# Fitting a minibinder to a guanylate kinase-like protein

The surface our binder covers is helical, with hydrophobic side chains set among polar and charged ones. It belongs to a guanylate kinase-like domain-containing protein from Lachnospiraceae, of which we may be seeing just one domain. Every structure and outcome here is computed, and none rests on a binding measurement.

Target: MSKPIKFLVLGRTASGKSSIAKEVCKRLNLISVMSYTTRPQRKSEKSGADHIFITEKEVKQYKNDIVAYTEINGYKYFTTFNMLDKSDVYVIDPMGLDNLKVKCGDRYKFIEIYIRTPIKLTEERAKKRGDDIKDFKRRYVDENLQFTEYENRHTFHYHLRNDRPFDESVDKVCEWVKNELGKE

Starting binder: MDEKARKEAEKLMKEYKKATKDDDEKKMIKIKKRLIEIAEKHKDDPELQRLLNVYFKNIEVMDYFHKNN

A model of the two together, with the target as the first chain:
């Protein structure tokens, strides 16, 4: 029995993983997963972009459909089987990948695409974006523990060295995605 | 995995992060030496060796940022 394919895109902060995933979805007419959260929407945020903002009361509507559940500063974050069923691509971190496999591993076929970007290039991209560099370095260090631990015990299906022009990176990922979909 | 060694290594990593923020290079060296000592004393603990390898790789990143600060 053939499980629906979900493409999981991973990478360190400022690796370009979100931009690549977005463009792949645009070119191939695919849908990215959105997360539900009880965190109050900020003025600068648009509901339906990265998050779907819900109330604490509304969380109960999802019950047994909830996957990738976490709590941060008293706010809830999750996605759902229904969201995954309607989506093709999920930009996720290693902890999220582990949790997803525990909850959903029997339901979907996961194809993992790891975006690898040299530390010097990620630092340059963070500076160019106007990121708080002290905060970027802190997040990178914290994240590196998670990614390095995961790399020691896990082999991703595809690896992209993201140090080439953006369109070349997107073309390669599109090629892999189309290949995996063609196998079905 | 030796639980006492794991807890000490975890504490040392937190102290290393603070030492890099404080530009305390003497403490950075002291902590690296202590982590190496833990690794040498526990060569027959493969789970601890894998954890320490992750920690040393993370130290490389912190050293990179500290050098270029």
């Amino acid at each position: 029995m053939s499980k629906p394919i979900k493409f999981l895109v991973l990478g360190r902060t400022a690796s370009g993983k979100s931009s690549i995933a977005k463009e792949v979805c645009k070119r191939l007419n695919l849908i990215s997963v959105m997360s539900y959260t009880t965190r109050p929407q900020r003025k600068s945020e648009k509901s339906g972009a990265d998050h779907i903002f819900i109330t604490e009361k509304e969380v109960k509507q999802y019950k047994n459909d909830i996957v990738a559940y976490t709590e941060i500063n008293g706010y809830k974050y999750f996605t759902t089987f229904n969201m995954l069923d309607k989506s093709d691509v999920y930009v996720i971190d290693p902890m999220g990948l582990d949790n997803l496999k525990v909850k959903c591993g029997d339901r979907y076929k996961f194809i993992e695409i790891y975006i690898r970007t040299p530390i010097k290039l990620t630092e340059e991209r963070a500076k160019k974006r106007g990121d708080d560099i002290k905060d970027f370095k802190r997040r990178y260090v914290d994240e590196n523990l998670q990614f390095t631990e995961y790399e020691n015990r896990h082999t991703f299906h595809y690896h992209l060295r993201n140090d080439r022009p953006f369109d070349e990176s997107v073309d390669k990922v599109c090629e892999w995605v189309k290949n995996e979909l063609g196998k079905e | 995995m030796d639980e006492k060694a794991r807890k000490e290594a975890e504490k040392l990593m937190k102290e290393y992060k603070k030492a890099t923020k404080d530009d305390d290079e003497k403490k950075m060296i002291k902590i690296k030496k202590r982590l190496i000592e833990i690794a040498e004393k526990h060569k027959d603990d493969p789970e601890l060796q894998r954890l320490l390898n992750v920690y040393f790789k993370n130290i490389e990143v912190m050293d990179y940022f500290h050098k270029n600060n």

The 69-residue binder lays its third helix along the target, from I119 and E123 at one end to T148 and E149 at the other. From the first helix, binder K17 forms a salt bridge with target D142. Each design is built on, and compared with, the best so far, which we call the reference.

## Y64→E/F65→W

On the binder's third helix, Y64 rests against target I119 and hydrogen-bonds to E123, while F65 nestles among I119, F136, K137, Y140 and V141. Does Y64→E/F65→W give better affinity than the reference has?

Prediction: No, poorer affinity. The design has no reliable placement on the target. Glutamate may be repelled by E123, and tryptophan may crowd the hydrophobic patch, but we cannot separate the two.

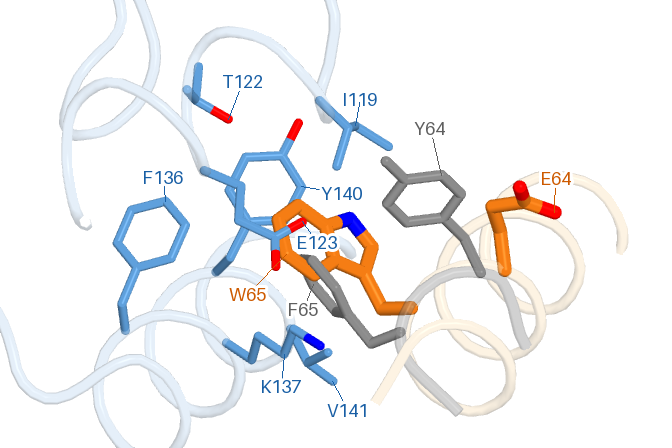
Y64→E/F65→W near target I119, E123, F136 and Y140, with old side chains gray, new ones orange and target residues blue. Throughout, dashed lines are the polar contacts of just the one model drawn; the text follows the consensus of the predictions, so the two can differ.

## N58→S/F65→P

Binder N58, on the same helix, hydrogen-bonds to target N144 and touches L145; F65 fills the hydrophobic patch. Is N58→S/F65→P a gain-of-affinity pair?

Prediction: No, it reduces affinity. The bound arrangement is uncertain. Serine may be too short to replace asparagine, while proline removes the aromatic ring and tends to disrupt helices.

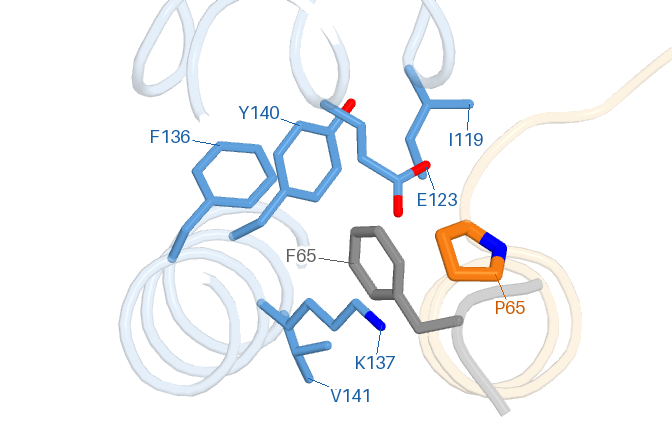
F65→P, overlaid on the reference pose, near target I119, F136, Y140 and V141.

## Y55→F/K57→W

Binder Y55 lies against target L145, and K57 against T148. Would swapping the reference for Y55→F/K57→W improve our hit?

Prediction: No, a setback. No dependable complex emerges. Losing the tyrosine hydroxyl could matter, as could replacing a flexible lysine with a bulky ring system.

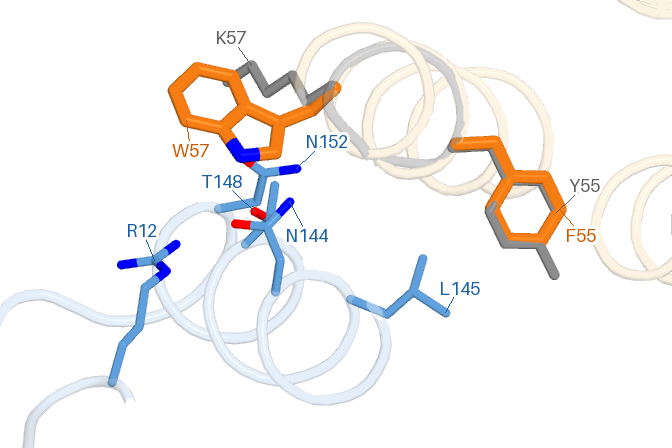
Y55→F/K57→W, overlaid on the reference pose, near target L145, T148 and N152.

## R50→N/N53→D

Earlier in the third helix, binder R50 and N53 only graze target N152. So if we introduce R50→N/N53→D, does binding go down?

Prediction: No, it goes up. Both new residues hydrogen-bond to N152. Its amide can donate and accept hydrogen bonds, so short polar partners plausibly suit it, though neither substitution can claim the credit alone. This design becomes the reference.

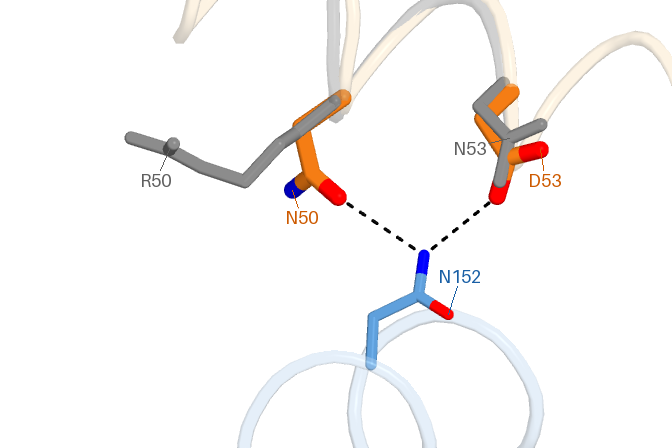
R50→N/N53→D beside target N152.

## K57→A/F65→Y

Binder K57 leans on target T148, and F65 sits in the patch around F136 and Y140. Does K57→A/F65→Y give better affinity than the new reference has?

Prediction: No, much poorer affinity. The binder's position is unresolved. Alanine probably gives up the T148 contact, and tyrosine may push a hydroxyl into largely nonpolar surroundings.

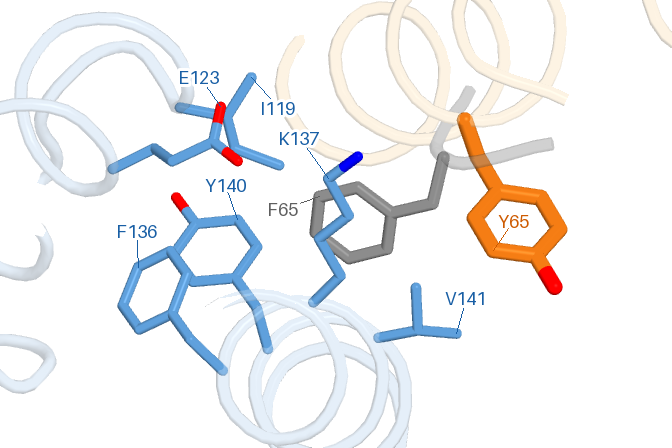
F65→Y among target I119, F136, K137, Y140 and V141.

## N58→V/Y64→W

Binder N58 bonds to target N144 and touches L145. Y64 now contacts K120 as well as I119, and still bonds to E123. Is N58→V/Y64→W a gain-of-affinity pair?

Prediction: No, it greatly reduces affinity. We get no trustworthy pose. Valine's side chain cannot hydrogen-bond, and tryptophan changes both the size of the ring and the position of its donor; either could be responsible.

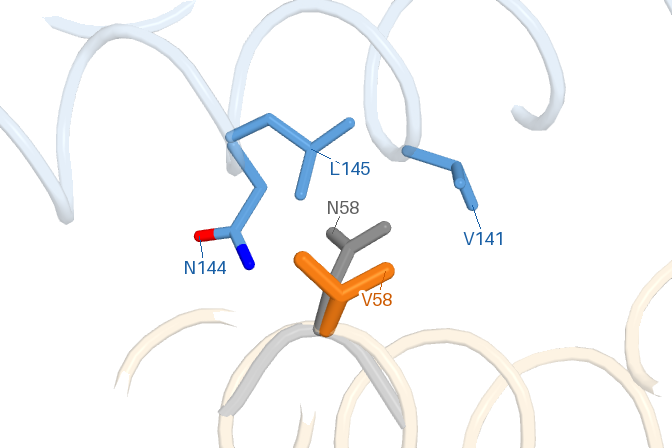
N58→V, overlaid on the reference pose, near target V141, N144 and L145.

## V54→F/Y64→F

Binder V54 fits against target L145, T148 and E149, while Y64 spans I119, K120 and E123. Would swapping the reference for V54→F/Y64→F improve our hit?

Prediction: No, a major setback. The docking is unreliable. Phenylalanine may be too large for valine's place, and at position 64 it lacks the hydroxyl that meets E123.

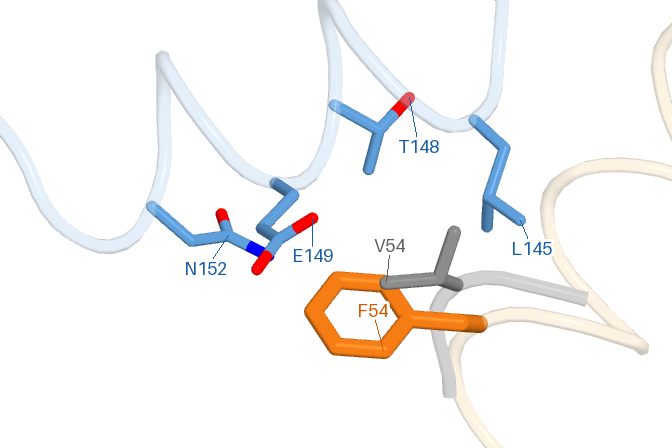
V54→F near target L145, T148 and E149.

## Y64→F

Now binder Y64 changes alone, keeping the ring that lies on target I119 and K120 but losing the hydroxyl that bonds to E123. If we introduce Y64→F, does binding go down?

Prediction: Yes, it drops. Again the placement is uncertain, but this time we can infer that the hydroxyl matters, perhaps through E123. The predicted loss is smaller than with the previous pair, suggesting that V54→F carries its own cost.

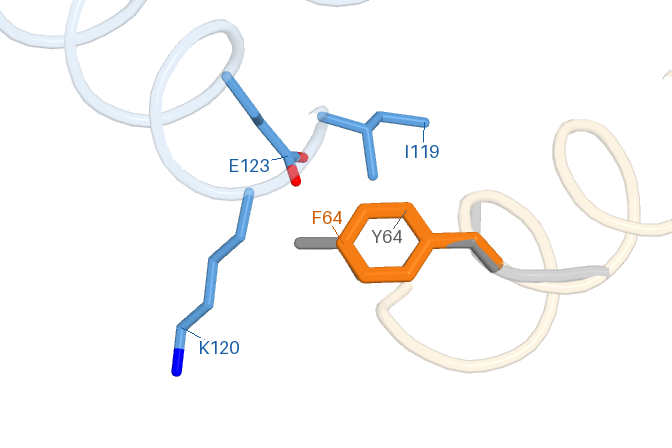
Y64→F beside target I119, K120 and E123.

## N58→K/F65→L

Binder N58 meets target N144 and L145, and F65 occupies the hydrophobic patch. Does N58→K/F65→L give better affinity than the reference has?

Prediction: No, far poorer affinity. No bound arrangement is well supported. Lysine brings a charge where a neutral amide sits, and leucine, though hydrophobic, may fill the patch less well than a flat ring.

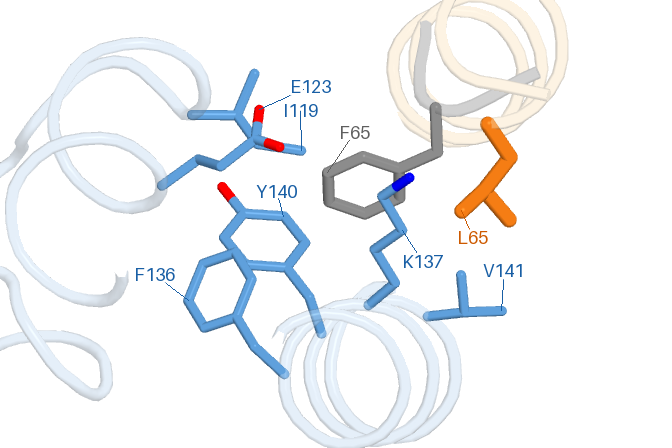
F65→L among target I119, F136, Y140 and V141.

## D53→M/V61→K

Binder D53 hydrogen-bonds to target N152, and V61 tucks against Y140, V141 and N144. Is D53→M/V61→K a gain-of-affinity pair?

Prediction: No, it sharply reduces affinity. The complex is poorly defined. Methionine is unlikely to preserve the N152 bond, and lysine may bury a charge in a space suited to a small hydrophobic group.

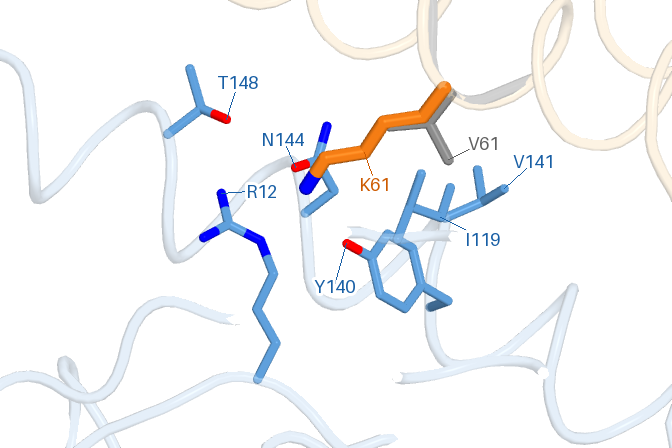
V61→K, overlaid on the reference pose, near target Y140, V141 and N144.

## T20→L/D53→K

Binder T20, in the first helix, has no lasting contact with the target; D53 bonds to target N152. Would swapping the reference for T20→L/D53→K improve our hit?

Prediction: No, a setback. The pose is in doubt. Reversing the charge and lengthening the side chain at position 53 may break the N152 bond, although T20→L could contribute.

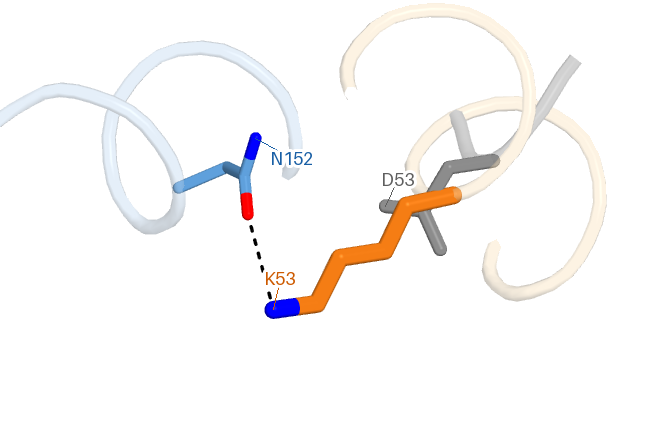
D53→K beside target N152.

## Y64→D

Binder Y64 offers its ring to target I119 and K120 and its hydroxyl to E123. So if we introduce Y64→D, does binding go down?

Prediction: Yes, it drops steeply. The binder finds no convincing position. Aspartate removes both ring and hydroxyl and puts a negative charge near E123, which may explain why it fares worse than phenylalanine.

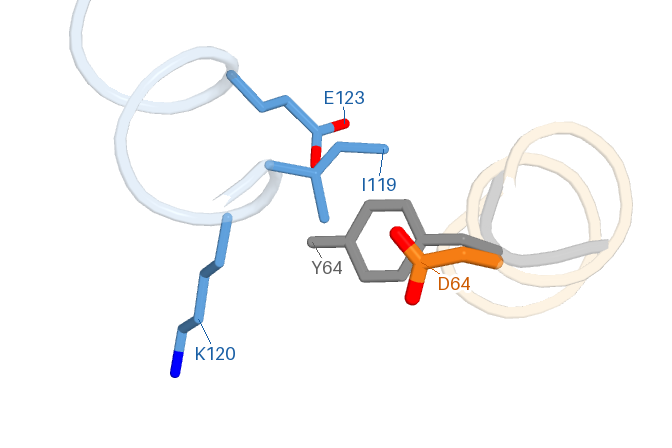
Y64→D, overlaid on the reference pose, near target I119, K120 and E123.

## K21→M/N58→Q

Binder K21, in the first helix, makes no persistent target contact; N58 bonds to target N144 and touches L145. Does K21→M/N58→Q give better affinity than the reference has?

Prediction: No, about equal affinity. M21 also stays clear of the target. Q58 keeps both of asparagine's contacts, touches V141 and hydrogen-bonds to its backbone, while binder K57 gains a bond to N152. Retaining an amide may be why this design holds up where those with serine, valine or lysine do not. The extra contacts bring no predicted gain, so the reference stays.

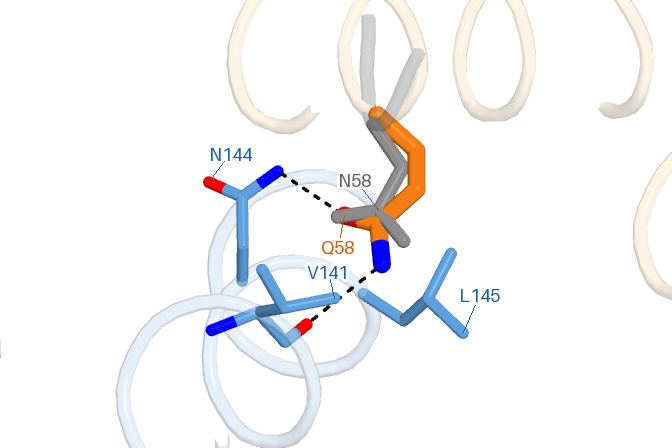
N58→Q beside target V141, N144 and L145.

## M13→L/K30→E

Neither binder M13, in the first helix, nor K30, in the second, touches the target consistently. Is M13→L/K30→E a gain-of-affinity pair?

Prediction: Yes, affinity improves. L13 now rests on target L145, plausibly extending the hydrophobic cover provided by binder V54 and Y55. E30 makes no regular target contact, but an indirect contribution remains possible. Both substitutions pass into the new reference.

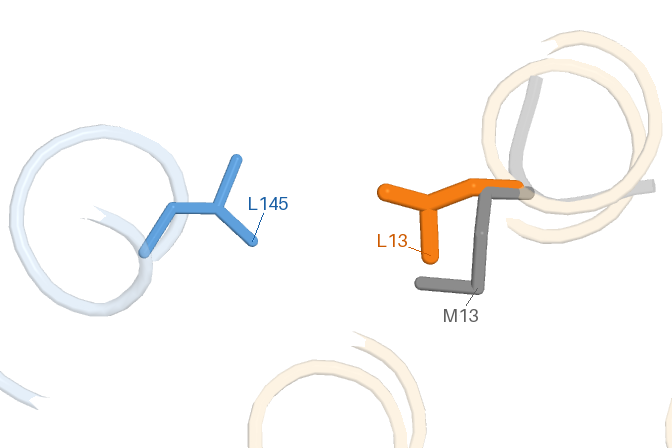
M13→L beside target L145.

## K57→M/F65→Y

Binder K57 lies along target T148, and F65 contacts I119, K137, Y140 and V141. Would swapping the reference for K57→M/F65→Y improve our hit?

Prediction: No, a large setback. The binding mode is unresolved. Methionine keeps much of lysine's reach yet does not rescue F65→Y. The hydroxyl is a suspect, but both designs with Y65 also remove the charge at position 57.

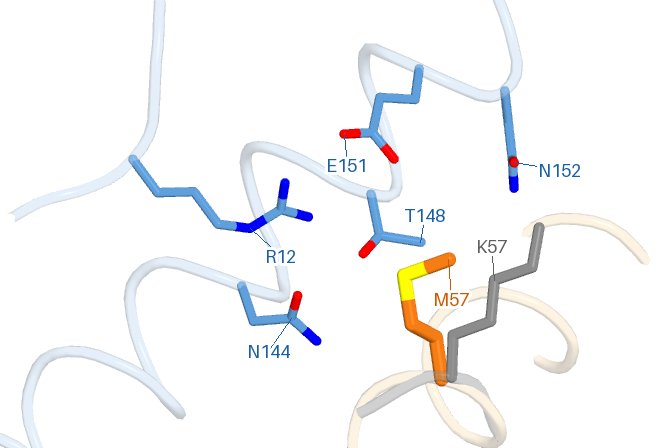
K57→M, overlaid on the reference pose, near target N144, T148 and N152.

## I36→K

Binder I36, in the second helix, has no sustained contact with the target. If we introduce I36→K, does binding go down?

Prediction: No, it goes up substantially. K36 makes no sustained contact either, so the interface contacts do not explain the gain. An effect on the binder's own fold is possible but unproven. This design becomes the reference.

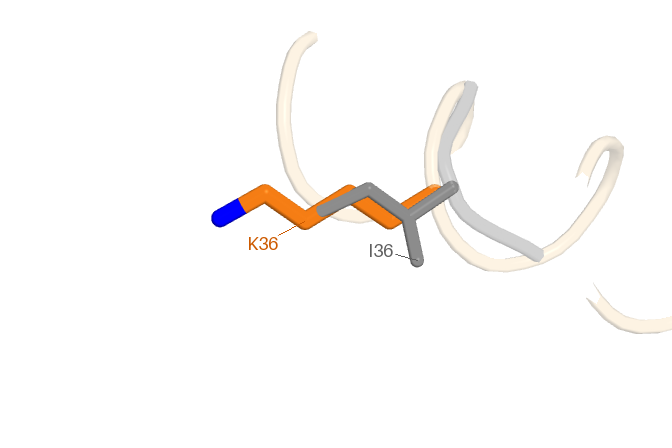
I36→K, with no target residue near enough to be drawn.

## What this target wants from a binder

The best design carries M13→L/K30→E/I36→K/R50→N/N53→D. Its interface is modelled with confidence, and its predicted binding is far better than that of the starting binder.

Final binder: MDEKARKEAEKLLKEYKKATKDDDEKKMIEIKKRLKEIAEKHKDDPELQNLLDVYFKNIEVMDYFHKNN

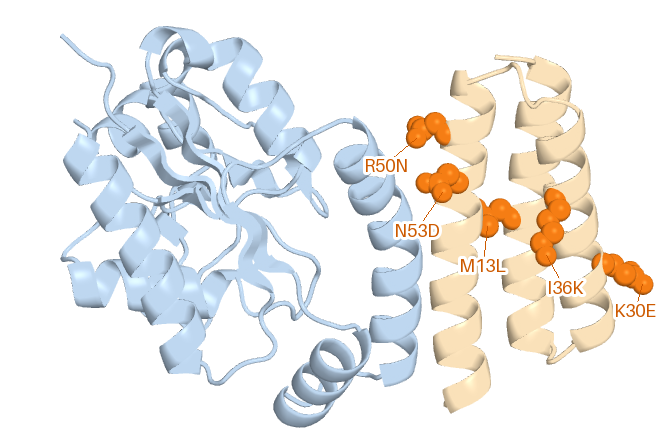
The final complex, with the target pale blue, the binder pale orange and side chains that differ from the start as orange spheres.

The predictions favor keeping the core of the binder's third helix: phenylalanine at 65 for the patch around target F136 and Y140, compact valines at 54 and 61, and M62 against V141. Tyrosine is preferred at 64, where it lies on I119 and K120, although its E123 bond is absent from the final model. Position 58 appears to suit an amide; in the final model, N58 bonds to the backbone of V141.

Around that core, the predictions favor L13 and Y55 against target L145, K57 along T148, and short polar side chains at 50 and 53 for N152. K17 keeps its salt bridge with D142, and lysine is favored at 36 despite having no steady target contact.

The clearest changes to avoid are removing the hydroxyl at 64 or placing an acid there. Designs that replace F65 or K57, enlarge V54, put a charge at 61, or lose the amide at 58 or the aspartate at 53 are also predicted to bind less well, though those warnings all come from paired substitutions.